The target was a TY-Chap N-terminal domain-containing protein from Nocardia nova, possibly just one domain of it. Its site lay mostly on strands and nearby loops, where acidic side chains mingled with hydrophobic and polar ones.

Target sequence: MDEVVALVRRTLAATTGDGDDVAVLTAGAGFVQWLGYPDAVQIEITHPALAQRKSWWRRSSPPNPLREAKIAALTDLGFTQGPVNYGREISTTELDWDQIAAIIASVLDRVLDVRDADSISIETF

Starting antibody Fv: VH: EVQLVESGGGLVQPGGSLRLSCAASGFKFKSKNIHWVRQAPGKGLEWVASINPESGSTSYADSVKGRFTISADTSKNTAYLQMNSLRAEDTAVYYCARGHLLKDSGGVILLFGYWGQGTLVTVSS VL: DIQMTQSPSSLSASVGDRVTITCRASQSVYDGSVAWYQQKPGKAPKLLIYSLDRLYSGVPSRFSGSRSGTDFTLTISSLQPEDFATYYCQQSESSSTATFGQGTKVELK

In silico complex, binder last:
Amino acid sequence: MDEVVALVRRTLAATTGDGDDVAVLTAGAGFVQWLGYPDAVQIEITHPALAQRKSWWRRSSPPNPLREAKIAALTDLGFTQGPVNYGREISTTELDWDQIAAIIASVLDRVLDVRDADSISIETF
Amino acid sequence: EVQLVESGGGLVQPGGSLRLSCAASGFKFKSKNIHWVRQAPGKGLEWVASINPESGSTSYADSVKGRFTISADTSKNTAYLQMNSLRAEDTAVYYCARGHLLKDSGGVILLFGYWGQGTLVTVSS
Amino acid sequence: DIQMTQSPSSLSASVGDRVTITCRASQSVYDGSVAWYQQKPGKAPKLLIYSLDRLYSGVPSRFSGSRSGTDFTLTISSLQPEDFATYYCQQSESSSTATFGQGTKVELK
Repeated sequence: MDEVVALVRRTLAATTGDGDDVAVLTAGAGFVQWLGYPDAVQIEITHPALAQRKSWWRRSSPPNPLREAKIAALTDLGFTQGPVNYGREISTTELDWDQIAAIIASVLDRVLDVRDADSISIETF
Repeated sequence: EVQLVESGGGLVQPGGSLRLSCAASGFKFKSKNIHWVRQAPGKGLEWVASINPESGSTSYADSVKGRFTISADTSKNTAYLQMNSLRAEDTAVYYCARGHLLKDSGGVILLFGYWGQGTLVTVSS
Repeated sequence: DIQMTQSPSSLSASVGDRVTITCRASQSVYDGSVAWYQQKPGKAPKLLIYSLDRLYSGVPSRFSGSRSGTDFTLTISSLQPEDFATYYCQQSESSSTATFGQGTKVELK
């Protein structure tokens, strides 16, 4: 967990200054990505388990306990569902970068099931 | 600070040639696609061409295929648009823009968060 | 090819008005593939909204984006004098190409 927080913190530092401003952290079938600014970050999460499986004529699928657990974790961490993905914008007037890194690491743990930093593939732009 | 500065616009006769430059700073040039977007006087925006500076991969709008060539010099952090066989309808302000790529469950999303000031190309007898 | 058709082509409104601009896709597109730009005379476009409804940094909360069917909508809840501009939607589902709508000019009465 501390290694994942440190990795996220370094990636935030690399993407909220003069260099890159997009990060994509992939773990298994899901990813966390953000658009970085000097004083804020817009975070989006996707994972196949968050998808609602549609019935064959457009009805909603029955409840899925795994999906519901991941949604509950995201809600607990302050993320909301948009039309596309779950997301949260966080300003550094609200939380400092260390606190933001801890939130992202919690998403990686609770939603993407990350056990260690070596399982994360990182791209920055 | 991300900056894109276009240059090379001017007056040229039909059938002539002109090369535009887009000097980039404040980001890792080879890690970002560079785009040209033009705007004819009193008209809307038209995407023209793109290049991935790392791979050299290019794409062109049908309206310019075979006449325009986009290129990049990563040692100078500069993209170029070589425009040949110019026509009156190529008259426009030409903007250089940096592409942002976001991943989502539905695919890849291209955004233009940073634009240059534009350079005017006038094709007239 | 996907085409994005904006309506209206222009409109006049007063400060405080609610303004709605529509962009229609020629076929079904992914919701997150649509973004909105503002352009003031003599200036480069500025990104306003990405991924359908996410505000770009520094964009006031009076701007919002939504979808109904193949229609994508930009709404300004209470028009301000600085919102006089031309607005463009943009669609892209690839890393290399994009399509813009033809624009909607918002004129301040």

Residues were numbered sequentially along each chain, not by an antibody scheme. All structures and binding outcomes were computed predictions, not measurements.

The first candidate, light-chain Y50L, was predicted to be detrimental to binding relative to the starting design. This framework tyrosine had rested against the target's Leu35 and Gln42 and hydrogen-bonded to the latter. With leucine the complex could not be modelled reliably, suggesting that a smaller hydrophobic group could not stand in for the phenol ring.

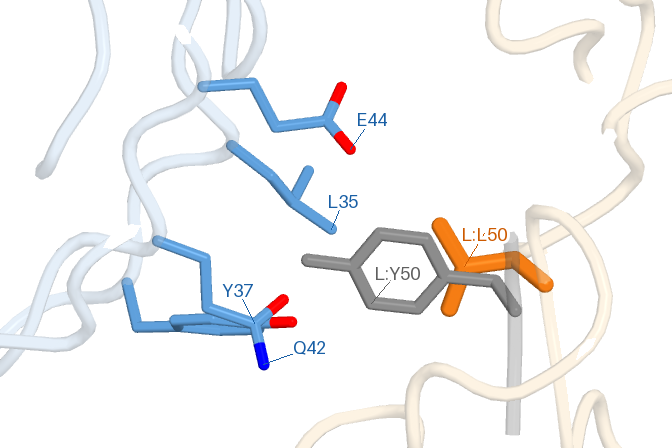
Light-chain Y50L, with the old side chain gray, the new one orange, and target Leu35, Tyr37, Gln42 and Glu44 blue. Throughout, dashed lines are the polar contacts of just the one model drawn; the text goes by what most predictions agree on, which may be fewer bonds.

Light-chain Y56T made predicted binding weaker. In CDR-L2, the tyrosine had lain against target Leu35 and Tyr37. Threonine gave no dependable binding arrangement, perhaps because it was too short to cover that patch.

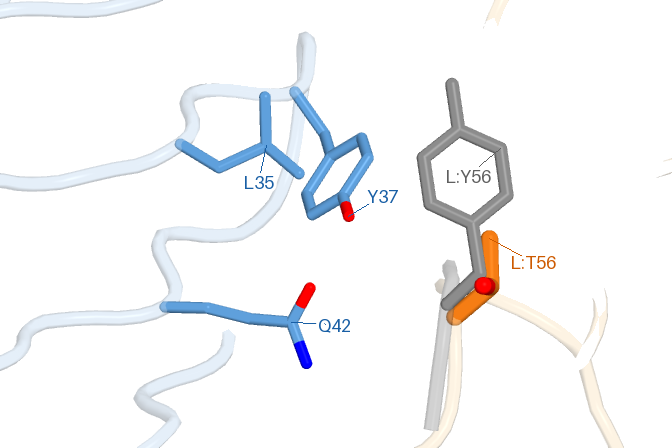
Light-chain Y56T laid onto the earlier design's pose, with target Leu35, Tyr37 and Gln42.

The model estimated that heavy-chain K103P diminished binding. This CDR-H3 lysine had touched target Phe31, formed a salt bridge with Glu123 and hydrogen-bonded through its backbone to Gln33. Proline, lacking both the charge and a backbone NH, left the placement uncertain; either loss might have mattered.

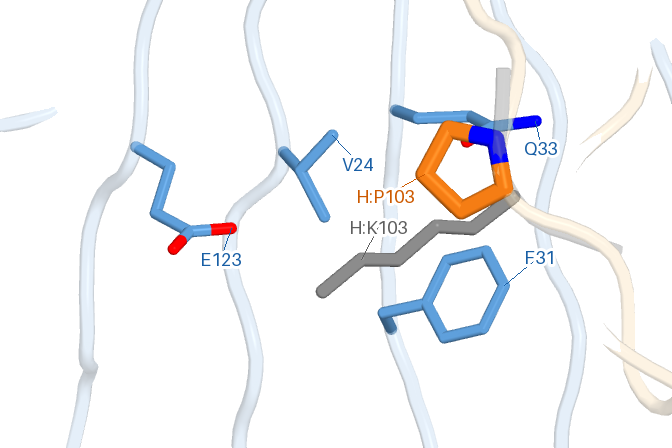
Heavy-chain K103P, with target Val24, Phe31, Gln33 and Glu123.

Heavy-chain L102V modified the binder next, and its computed affinity fell. The CDR-H3 leucine had nestled against target Val22 and Gln33. Shorter, beta-branched valine may have fitted poorly there, though no trustworthy structure emerged. The starting design remained the best design so far.

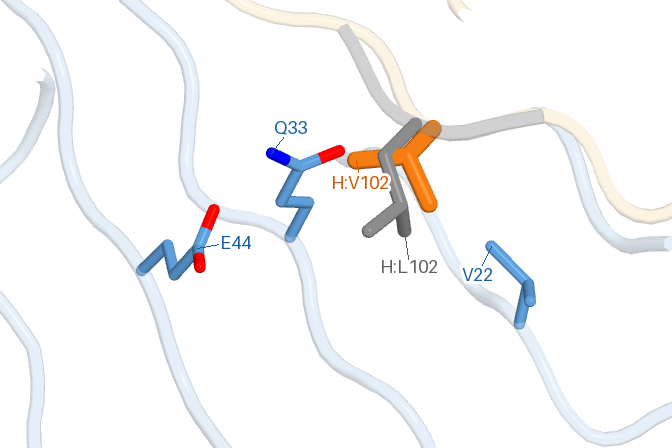
Heavy-chain L102V, with target Val22, Gln33 and Glu44.

Compared with that design, the candidate carrying heavy-chain H100I showed a large gain in predicted affinity. At this CDR-H3 position, histidine and isoleucine alike only grazed target Asp21, Val22 and Leu35. Elsewhere, heavy-chain Lys32 gained a salt bridge to target Asp20 and lost its packing against Phe125, while light-chain Tyr50 and Leu55 lost hydrogen bonds to target Gln42. These shifts did not explain so large a gain. The replacement was carried forward.

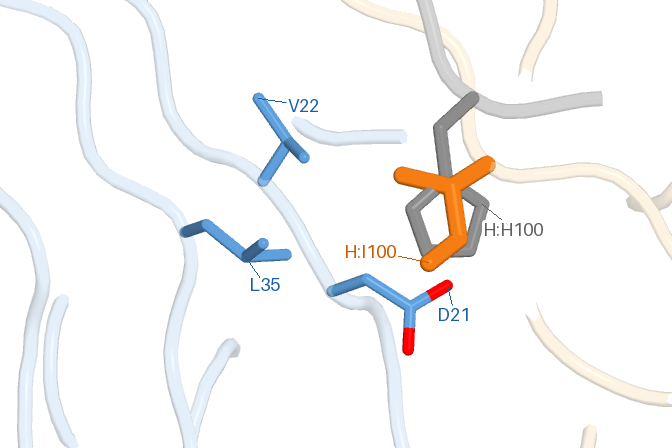
Heavy-chain H100I, with target Asp21, Val22 and Leu35.

Once heavy-chain K103R was made, the binder was expected to grip more loosely than the best design so far. The lysine by then lay against target Val24, still bonded to Gln33 and Glu123. Arginine kept all of this and also reached Phe31, so the contacts left the decline unexplained.

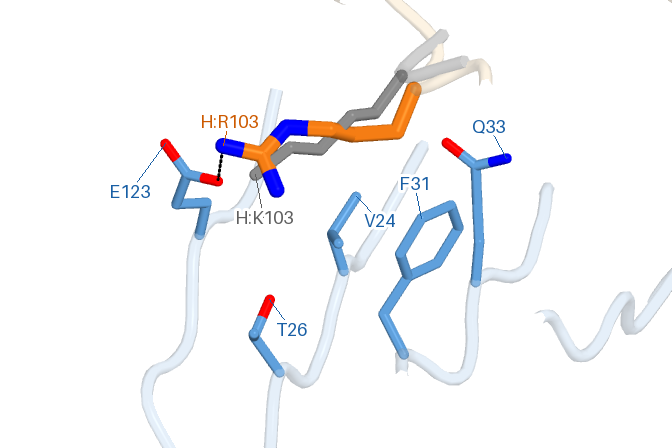
Heavy-chain K103R, with target Val24, Thr26, Phe31, Gln33 and Glu123.

Light-chain Y56F was predicted to be neutral for binding and was not retained. Phenylalanine covered target Leu35 and Tyr37 as tyrosine had, while heavy-chain Lys28 and Lys103 picked up contacts with target Gly19 and Phe31, respectively. Taken with the threonine result, this suggested that the ring mattered more than its hydroxyl.

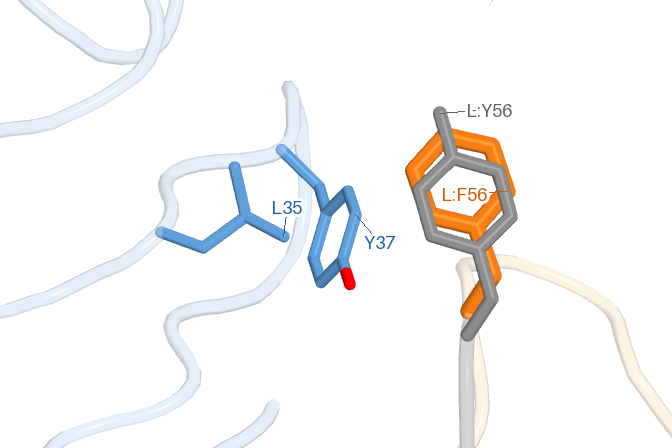
Light-chain Y56F, with target Leu35 and Tyr37.

Heavy-chain R98Q made modelled binding far weaker. The arginine, at the base of CDR-H3, had formed a salt bridge with target Asp21. Neutral glutamine yielded no convincing complex, which pointed to a need for positive charge beside this acidic stretch.

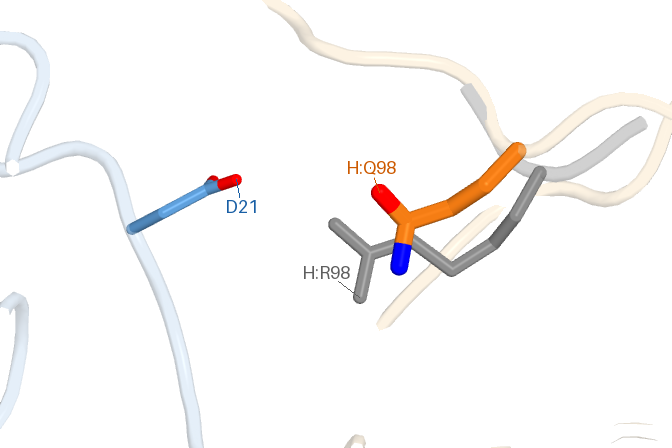
Heavy-chain R98Q, with target Asp21.

The model estimated that heavy-chain K103W greatly diminished binding. Lysine had engaged target Val24, Gln33 and Glu123, whereas the tryptophan candidate could not be placed with confidence. Since even arginine had fallen short, the position probably favored lysine's slender shape as well as its charge.

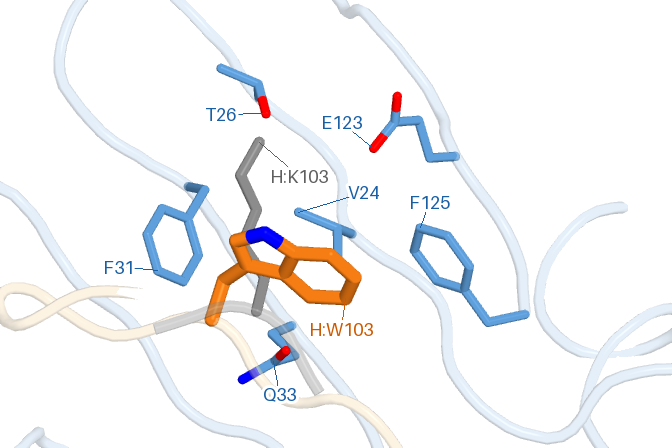
Heavy-chain K103W, with target Val24, Phe31, Gln33 and Glu123 among the residues drawn.

With heavy-chain S31Y, the binder's predicted affinity fell. Neither serine nor tyrosine made a lasting contact with the target from this CDR-H1 position, so the interface offered no explanation.

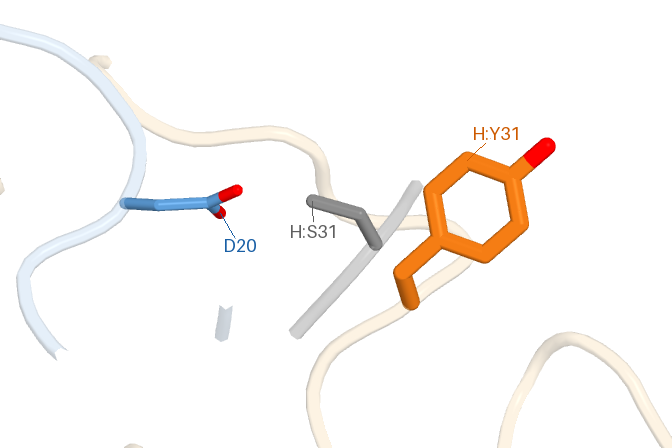
Heavy-chain S31Y, with target Asp20.

Against the best design so far, which still carried only H100I, heavy-chain V108Y showed a large gain in computed affinity. The CDR-H3 valine had made no stable contact, but tyrosine reached target Phe125. Bringing two aromatic side chains together plausibly buried more hydrophobic surface. This replacement was kept too.

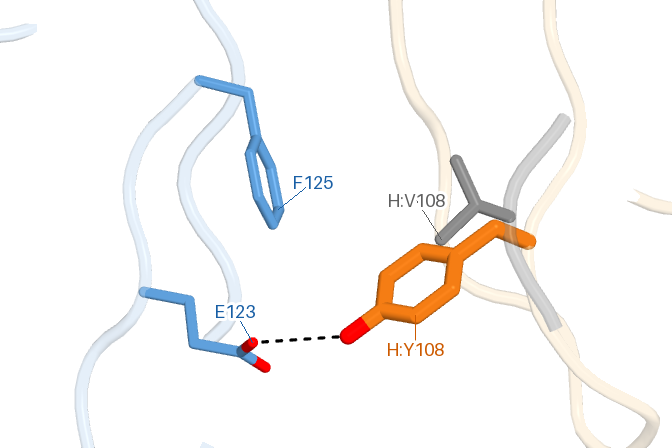
Heavy-chain V108Y, with target Glu123 and Phe125.

Once light-chain Y50N was introduced, the binder was predicted to hold the target more loosely than heavy-chain H100I+V108Y did. Asparagine traded tyrosine's packing against target Leu35 for a hydrogen bond to Gln42, and light-chain Arg54 lost a hydrogen bond to target Asn85. As leucine had also fared worse, the broad aromatic ring seemed to be the useful feature.

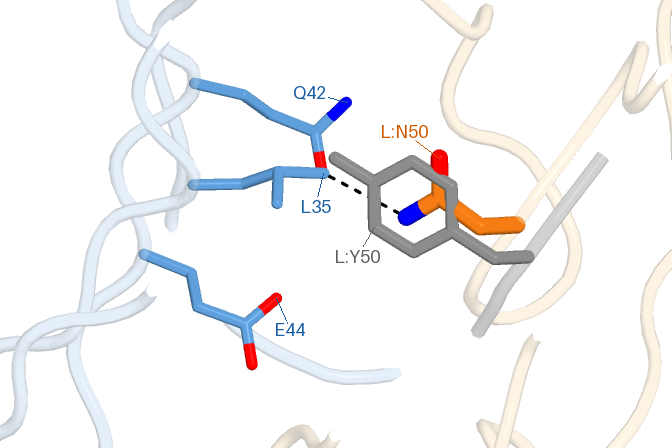
Light-chain Y50N, with target Leu35, Gln42 and Glu44.

Light-chain R54L was, by prediction, detrimental to binding. This CDR-L2 arginine had leaned on target Gln42 and Glu44, with a salt bridge to Glu44 and hydrogen bonds to Asn85. Leucine preserved only the packing. Losing the polar interactions apparently outweighed a new contact between heavy-chain Ile100 and target Asp21.

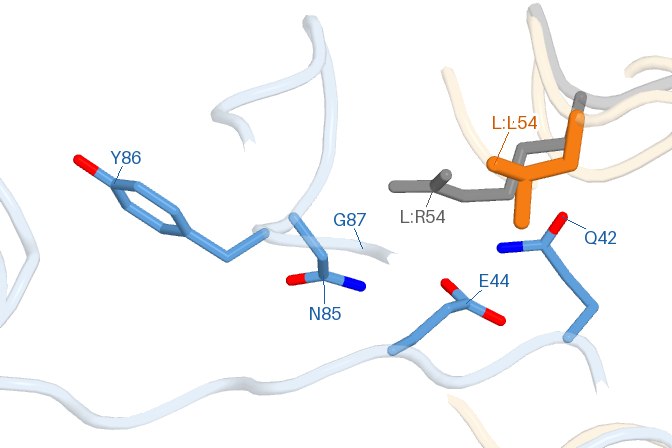
Light-chain R54L, with target Gln42, Glu44, Asn85, Tyr86 and Gly87.

Heavy-chain F29R made predicted binding stronger. The CDR-H1 phenylalanine had lacked any persistent target contact. Arginine lay against target Asp21, Thr124 and Phe125, hydrogen-bonded to the side chain and backbone of Thr124, and used its own backbone to bond to Asp18. Heavy-chain Lys28 and Lys103 gained hydrogen bonds to target Asp18 and Thr26, respectively, while light-chain Arg54 lost its bond to the backbone of target Asn85. A long, positive hydrogen-bond donor probably suited this acidic region, and it joined the best design so far.

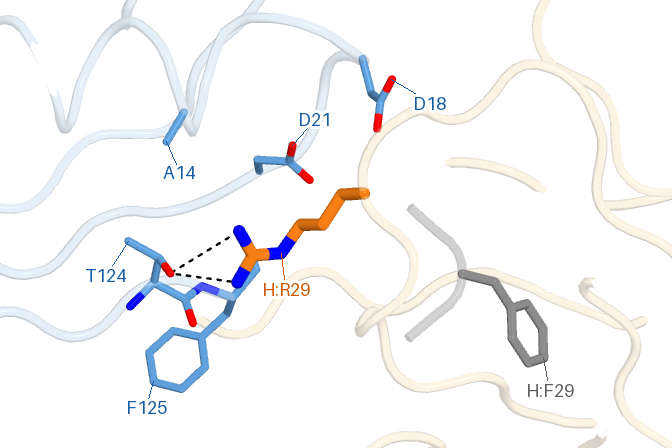
Heavy-chain F29R, with the old binder laid onto the new pose beside target Ala14, Asp18, Asp21, Thr124 and Phe125.

The model estimated that heavy-chain L101G sharply reduced binding. The leucine had pressed against target Phe125, and glycine left no well-defined complex. Removing the side chain may have both uncovered that ring and loosened CDR-H3.

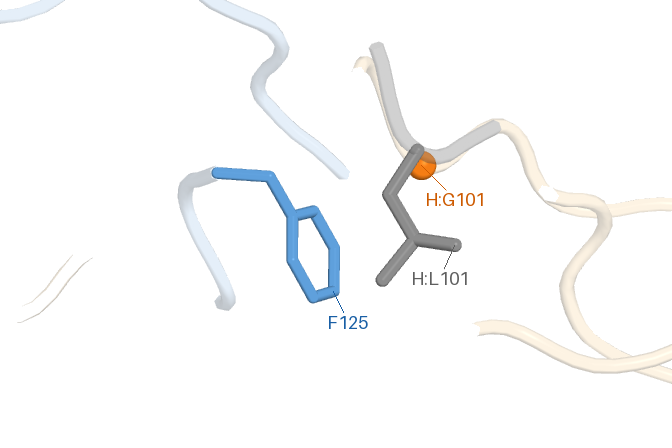
Heavy-chain L101G, with target Phe125.

When heavy-chain Y114I was introduced, computed affinity held about steady. At the end of CDR-H3, isoleucine kept tyrosine's contact with target Asp20 but lost its hydrogen bond to the Asp18 backbone. Heavy-chain Lys28 gained bonds to the target backbone at Ala13 and Thr16, and heavy-chain Lys32 settled against Asp20. Meanwhile, heavy-chain Lys103 and Tyr108 lost hydrogen bonds to target Thr26 and Glu123, and light-chain Arg54 lost packing against target Glu44. Gains and losses may have cancelled, and the replacement was not kept.

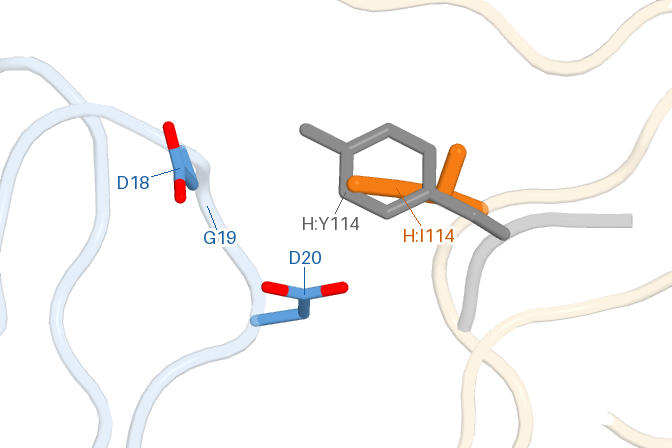
Heavy-chain Y114I, with target Asp18, Gly19 and Asp20.

The best design overall was heavy-chain F29R+H100I+V108Y, with a confidently modelled interface and predicted binding far better than at the start.

Final sequence: VH: EVQLVESGGGLVQPGGSLRLSCAASGFKRKSKNIHWVRQAPGKGLEWVASINPESGSTSYADSVKGRFTISADTSKNTAYLQMNSLRAEDTAVYYCARGILLKDSGGYILLFGYWGQGTLVTVSS VL: DIQMTQSPSSLSASVGDRVTITCRASQSVYDGSVAWYQQKPGKAPKLLIYSLDRLYSGVPSRFSGSRSGTDFTLTISSLQPEDFATYYCQQSESSSTATFGQGTKVELK

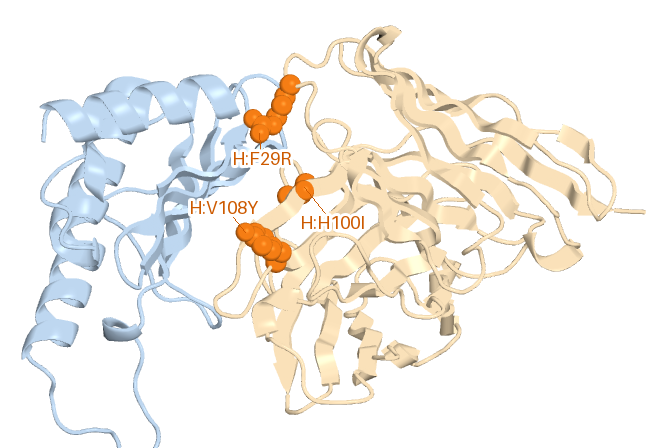
The final complex, with the target pale blue, the binder pale orange and the side chains changed by heavy-chain F29R+H100I+V108Y as orange spheres.

Taken together, the predictions favored positive side chains facing the target's acids: heavy-chain Arg29, Lys32 and Arg98 along Asp18 to Asp21, heavy-chain Lys103 at Glu123, and light-chain Arg54 at Glu44. They also favored hydrophobic cover, with heavy-chain Leu101 and Tyr108 on target Phe125 and heavy-chain Leu102 on target Val22 and Gln33. Isoleucine was preferred to histidine at heavy-chain position 100, for unclear reasons. The light chain did best with aromatic rings at position 50, against target Leu35, and position 56, which lay by target Leu35 and Tyr37 when tested but by Asp20 in the final model.

The predictions argued against removing the tested salt bridges, shrinking those leucines and light-chain rings, or placing tyrosine at heavy-chain position 31. At heavy-chain position 103 they disfavored every alternative tried, including arginine, which preserved the charge.